Engineer: A lone arginine sits on a loop at this site, near a strand bearing two glutamates. The target is the beta subunit of a C-deglycosylation enzyme from an unclassified Novosphingobium, and the binder is a nanobody, numbered sequentially along its chain.

Target: MLPVERVIAENGLHICADGVRIDVRLPWYRSLPLSTIEIEALSIGGTPIDLTSVRFELEGKRWDFHQLAEQTDAFWFVLDQAQLLVPGQTLEPGSEHEVAVTIALYPPYIPGMRRSNSQKLTLKALEGKVQ

Starting nanobody: QVQLVESGGGSVQPGESLRLSCQASGRSISTISMAWYRQAPGKQRELVARIMASGRTRYGDSAWGRFTISRDNTRNTVYLQMTSLNVEDTAVYYCNGEYHDFSDGIKEIYYWGRGTQVTVSS

Modelled complex:
């Protein structure tokens, strides 16, 4: 599977006290600044999620999606997973859900480029695991 | 089944302002990336401004510093506030939506309005 096709981590759907967490990979060949990353779409069980309520977490730091634009010096390294924090979701432990994510990229070393990379996986809702 | 209807176009003089509106129906824009494009006679259609479902904005070179895109998800409407208009802004302005549909595979669906004419002349 090509790096651009790998958006969602295996076993990446976790139940938390305040919602769910979805582990995501950078779907690119090189590490990128967060300012070049956009989360364009997220769905759980076929239901689109309001992205204004979702937070992006990397290495313990959290942002609303629109705040990523300001993070020119924070990098998402290709081997690190980030988390999408979806509030107010209630999932039954062990249940399976179709999760879909689209991440758009604007690699700064390729002027004018925009690449949207999507993945859809059926994931089991795992209790209490956080990466 | 999604319709985008632009309004607010018209004729103005250089230096004046206009506010364009794009009313969507058939689907909530809260999960759609929305944009304004324009096309002047004899030119290619170009991006003016984009506002993602997340609220993040991007502007084309011609709009930088003069135009502001915004959305009102409760009214299902996207706006383009244009200020300091000049003759080169004369074009048909189109509302656009980009939706990622995961119901059957992975699809990108694009919605286009019919456009609204903006004319800037002295």
């Amino acid at each position: 599977m090509l790096p651009v096709e790998r958006v969602i981590a295996e076993n990446g759907l976790h139940i938390c006290a305040d919602g769910v967490r979805i582990d995501v990979r950078l779907p690119w060949y090189r590490s990128l600044p967060l300012s070049t990353i956009e989360i364009e779409a997220l769905s759980i069980g076929g239901t689109p999620i309001d992205l204004t309520s979702v937070r992006f977490e990397l290495e313990g730091k959290r942002w609303d999606f629109h705040q990523l634009a300001e993070q020119t010096d924070a990098f998402w390294f290709v081997l690190d997973q980030a988390q999408l924090l979806v509030p107010g979701q209630t999932l039954e432990p062990g249940s399976e859900h179709e999760v879909a994510v689209t991440i758009a990229l604007y690699p700064p070393y390729i002027p004018g480029m925009r690449r949207s990379n999507s993945q859809k996986l059926t994931l089991k809702a795992l209790e209490g695991k956080v990466q | 089944q999604v319709q985008l209807v632009e309004s607010g176009g018209g004729s103005v003089q250089p230096g004046e302002s206009l506010r364009l509106s794009c009313q969507a129906s058939g689907r909530s824009i809260s999960t759609i990336s929305m944009a304004w494009y324009r096309q002047a006679p004899g030119k290619q259609r170009e991006l003016v401004a984009r506002i993602m479902a997340s609220g993040r904005t991007r502007y084309g070179d011609s709009a930088w510093g003069r135009f502001t895109i915004s959305r009102d998800n409760t009214r299902n409407t996207v706006y383009l506030q244009m200020t300091s208009l000049n003759v080169e802004d004369t074009a048909v302005y189109y509302c656009n939506g980009e939706y990622h549909d995961f119901s059957d595979g992975i699809k990108e669906i694009y919605y286009w309005g019919r456009g609204t004419q903006v004319t800037v002349s002295s």

Analyst: Every structure and every shift in binding here comes from computation, not experiment.

Engineer: What happens when the first round puts A53Y in the binder's CDR2, with H100V and E108L in CDR3?

Analyst: Predicted affinity falls. Originally, H100 hydrogen-bonds to target E40 and rests against A41 and T102, while A53 and E108 only graze the target. The variant cannot be placed reliably, and no single edit can be blamed.

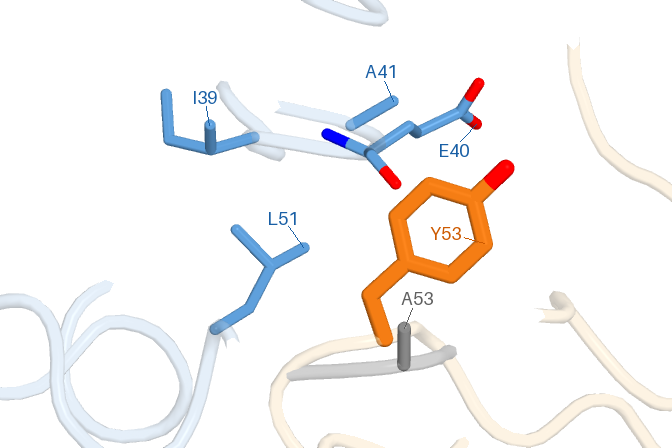
A53Y laid onto the earlier pose near target I39, E40, A41 and L51, with the old side chain gray, the new one orange and target residues blue. Each close-up shows one of several predicted models, with close polar atoms joined by dashes; the text goes by what most predictions agree on, which may be fewer bonds.

Engineer: And Y99L, in CDR3?

Analyst: It is predicted to be neutral. The tyrosine just brushes target P48, and leucine finds no lasting contact, so there seems little to lose. The starting design remains the parent sequence.

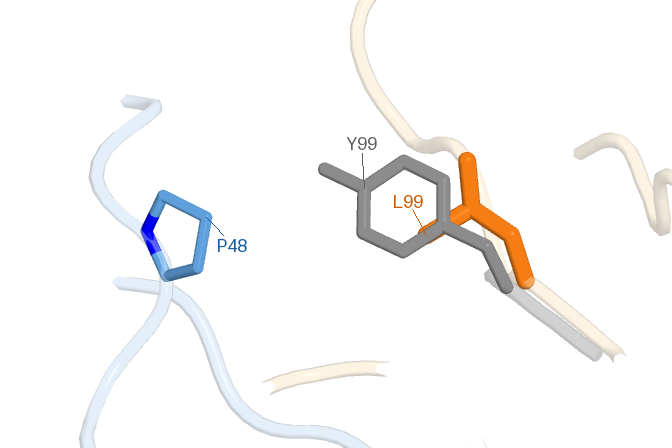
Y99L beside target P48.

Engineer: How about S54A in CDR2, with E98N and D104N in CDR3?

Analyst: Together they are expected to hurt. In the parent sequence, S54 lies against target F65, D104 skims target K120, and E98 forms a salt bridge with target R114 while sitting near the like-charged E40. The variant has no dependable pose to explain the loss.

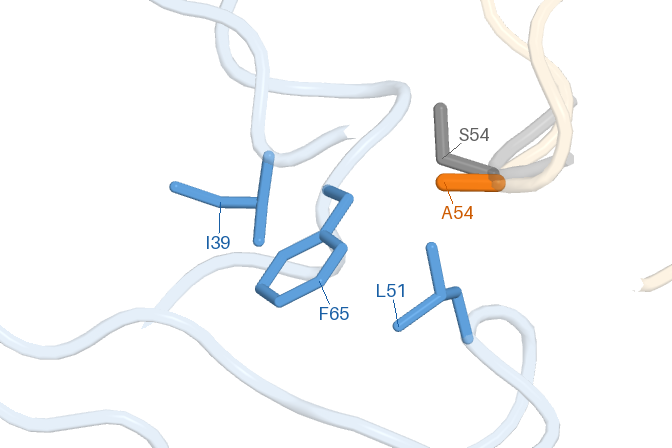
S54A with target I39, L51 and F65.

Engineer: What does S54Q do alone?

Analyst: The modelled interaction gets weaker. The space beside target F65 may suit a small polar side chain like serine better than a long one, though the new geometry is uncertain.

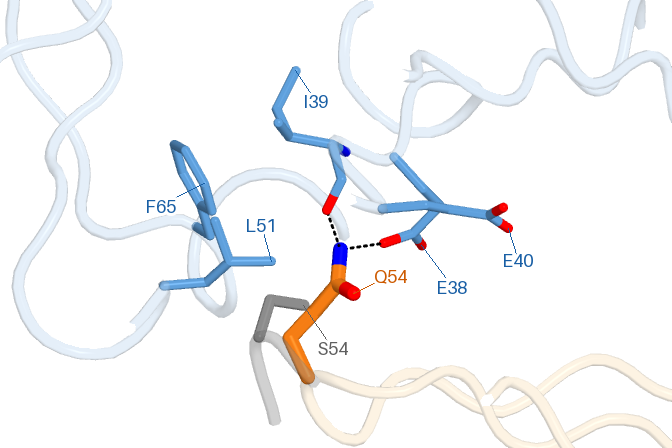
S54Q among target E38, I39, E40, L51 and F65.

Engineer: Back in CDR3, H100Y?

Analyst: That is predicted to be deleterious, and the binding mode becomes unclear. Tyrosine can also donate a hydrogen bond, but it may be too long to reach target E40 while fitting against A41 and T102 as histidine does.

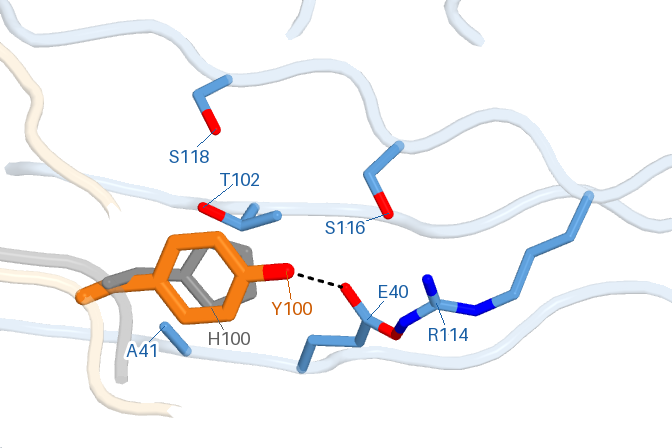
H100Y near target E40, A41, T102 and R114.

Engineer: What about T31V, in CDR1?

Analyst: Predicted affinity holds about level, so the edit is not kept. Valine is shaped like threonine and meets target P48 just as it does. Elsewhere, binder Y99 settles against P48, and binder E98 loses its salt bridge to target R114.

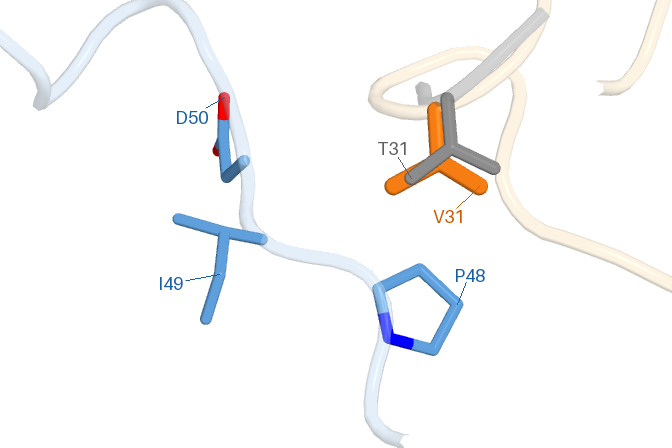
T31V with target P48, I49 and D50.

Engineer: And T31F?

Analyst: The modelled interaction gets much stronger, and this becomes the parent sequence. Where threonine reaches only target P48, phenylalanine lies along P48, I49 and D50. Its broad ring probably buries more of that loop.

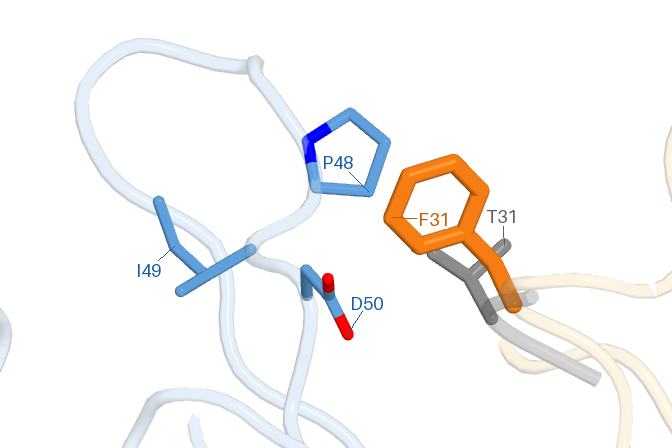
T31F with target P48, I49 and D50.

Engineer: How does F102I fare in CDR3?

Analyst: Predicted affinity falls sharply. F102 covers target A41 and A100, and its backbone hydrogen-bonds to target K120. The variant gives no trustworthy pose, but those small alanines plausibly leave a surface that suits a flat ring better than a branched chain.

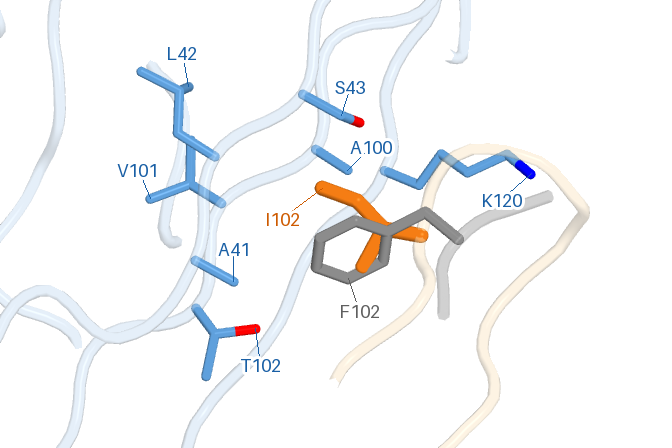
F102I laid onto the earlier pose, near target A41, S43, A100 and K120.

Engineer: Further along that loop, I106Q?

Analyst: It is expected to hurt badly. Isoleucine sits against the target strand at S118, Q119 and K120. Although those residues are polar, their carbon atoms offer a packing surface, where an amide may be costly to bury. Where glutamine would lie is unresolved.

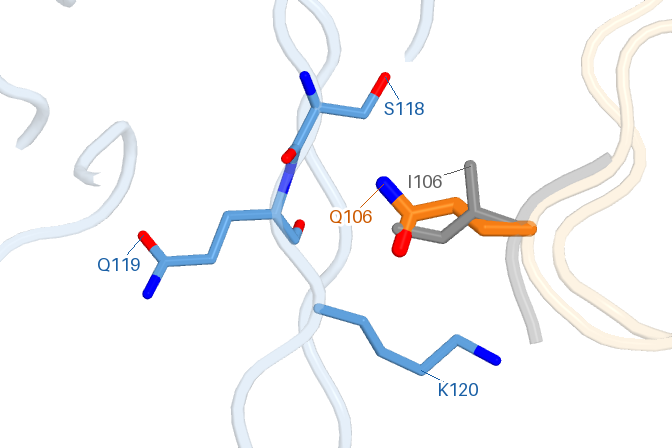
I106Q beside target S118, Q119 and K120.

Engineer: What comes of H100L?

Analyst: The modelled interaction gets far weaker, with no reliable placement. Leucine has roughly histidine's bulk but cannot make its hydrogen bond to target E40. Taken with tyrosine, and with valine in the combined round, this suggests a need for both a compact ring and a donor.

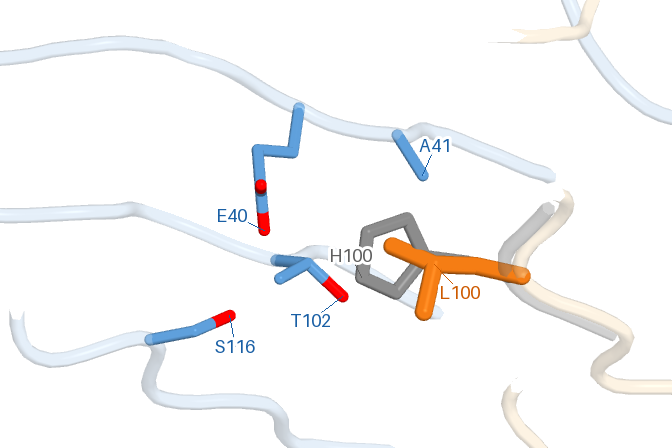
H100L with target E40, A41, T102 and S116.

Engineer: Returning to CDR1, F31L?

Analyst: Predicted affinity falls, so phenylalanine stays. Leucine keeps the contact with target P48 but gives up I49 and D50. As with valine, being hydrophobic seems insufficient without the ring's reach.

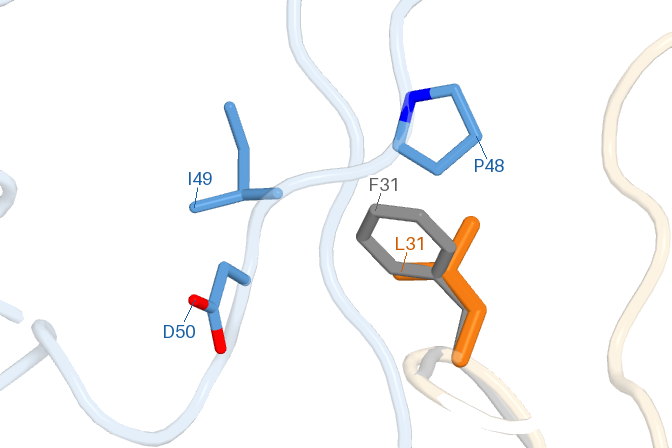
F31L with target P48, I49 and D50.

Engineer: This round combines M52F in CDR2 with E98R and D104G in CDR3. What is the result?

Analyst: The set is predicted to be beneficial, and all three enter the parent sequence. Methionine touches target E38, whereas F52 also reaches E40 and Y106. G104 turns a glancing contact with target K120 into a backbone hydrogen bond, perhaps through glycine's flexibility. R98 reverses the charge pairings, forming a salt bridge with target E40 while lying against the like-charged R114.

Nearby, binder E108 now pairs with R114, though it also comes close to E40. Binder S54 gains a hydrogen bond to target E38, while binder R58 loses its salt bridge there. The gain cannot be assigned to any one edit.

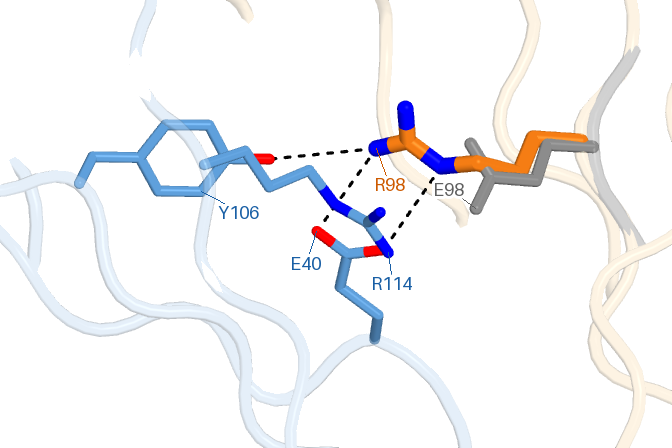
E98R with target E40, Y106 and R114.

Engineer: From there, what does R98I do?

Analyst: It is expected to hurt, and arginine is retained. Isoleucine loses the salt bridge to target E40 and scarcely reaches R114. Arginine's pairing and packing apparently outweigh the cost of a positive neighbour.

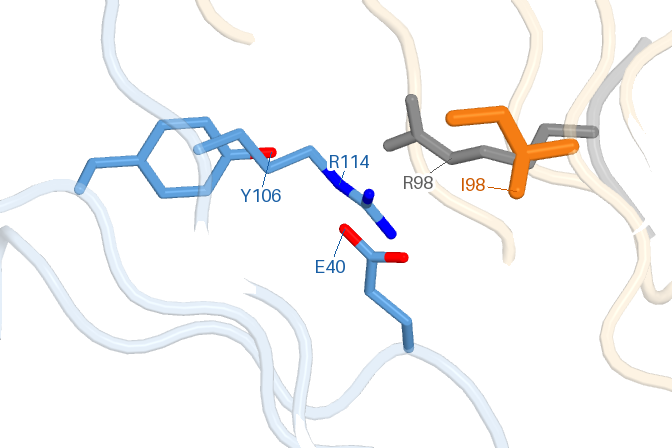
R98I with target E40, Y106 and R114.

Engineer: And F52S, in CDR2?

Analyst: Predicted affinity rises, and the edit is carried forward. Serine trades the ring's packing against target E38, E40 and Y106 for a hydrogen bond to E38. Binder R58 regains its salt bridge to E38 and hydrogen-bonds to Y106, although E38 loses its hydrogen bond with binder S54 and its salt bridge with binder R56. A small hydroxyl may suit this acidic patch and leave room for R58.

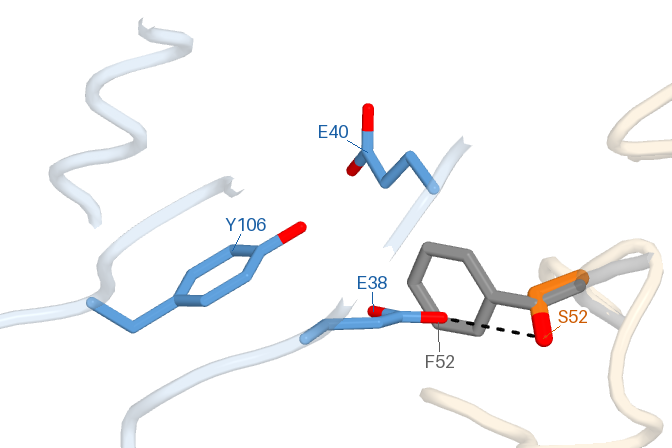
F52S with target E38, E40 and Y106.

Engineer: Next door, A53S?

Analyst: The modelled interaction is essentially unchanged, and alanine stays. Both side chains only skim target L51 and T52, and serine adds just a faint contact with E40.

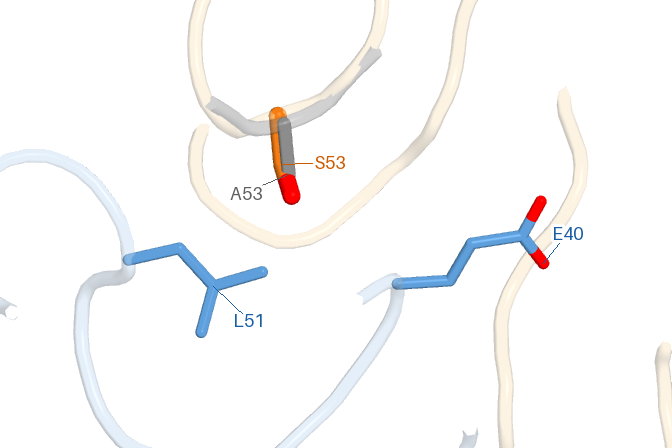
A53S near target E40 and L51.

Engineer: What about G104Y, G105L and E108D together in CDR3?

Analyst: They are predicted to be strongly deleterious. In the parent sequence, the G104 backbone hydrogen-bonds to target K120, which G105 lightly touches, and E108 makes a salt bridge with target R114 and a hydrogen bond with S116. Replacing glycines could strain the loop, and aspartate could fall short of those partners. Without a credible pose or separate edits, the cause stays open.

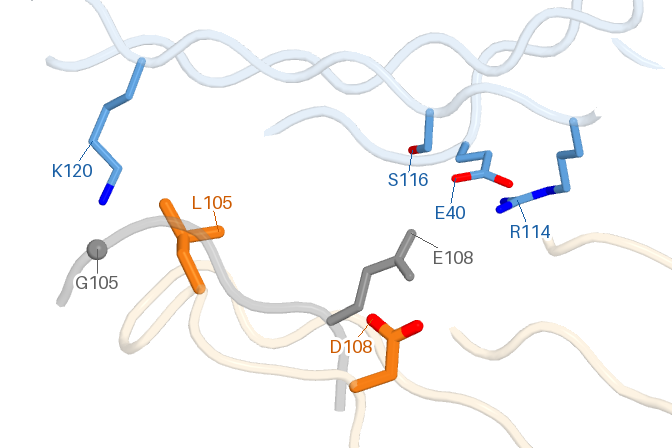
E108D and G105L with target E40, R114, S116 and K120.

Engineer: Which design comes out best overall?

Analyst: The one carrying T31F, M52S, E98R and D104G. Its predicted binding is far stronger than the starting nanobody's, and its interface is modelled with confidence.

Final nanobody: QVQLVESGGGSVQPGESLRLSCQASGRSISFISMAWYRQAPGKQRELVARISASGRTRYGDSAWGRFTISRDNTRNTVYLQMTSLNVEDTAVYYCNGRYHDFSGGIKEIYYWGRGTQVTVSS

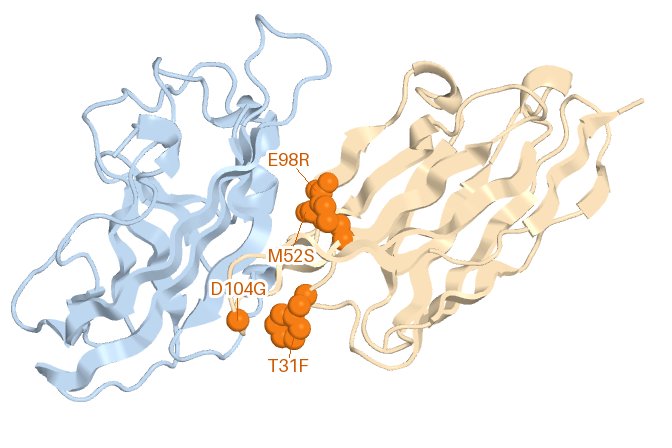
The whole final complex, with the target pale blue, the binder pale orange and side chains that differ from the start as orange spheres.

Engineer: So what does this target want from a binder?

Analyst: The predictions favor well-shaped hydrophobic contacts around a polar centre. That means an aromatic ring at binder position 31 for the target's P48 to D50 loop, another at 102 over target A41, S43 and A100, and isoleucine at 106 along target S118 to K120.

For the acidic strand, they favor hydrogen-bond donors and positive charge: binder S52 and R58 for target E38, and binder R98 and H100 for target E40. The best model also keeps binder R56 bonded to the backbone of target S35 and I37, a small S54 against target F65, G104 at target K120, and E108 reaching target R114 and S116.

They argue against aliphatic replacements for the binder's rings at 31 and 102, bulk at 52 or 54, isoleucine at 98, tyrosine or leucine at 100, glutamine at 106, and enlarging the glycines at 104 and 105 while shortening E108.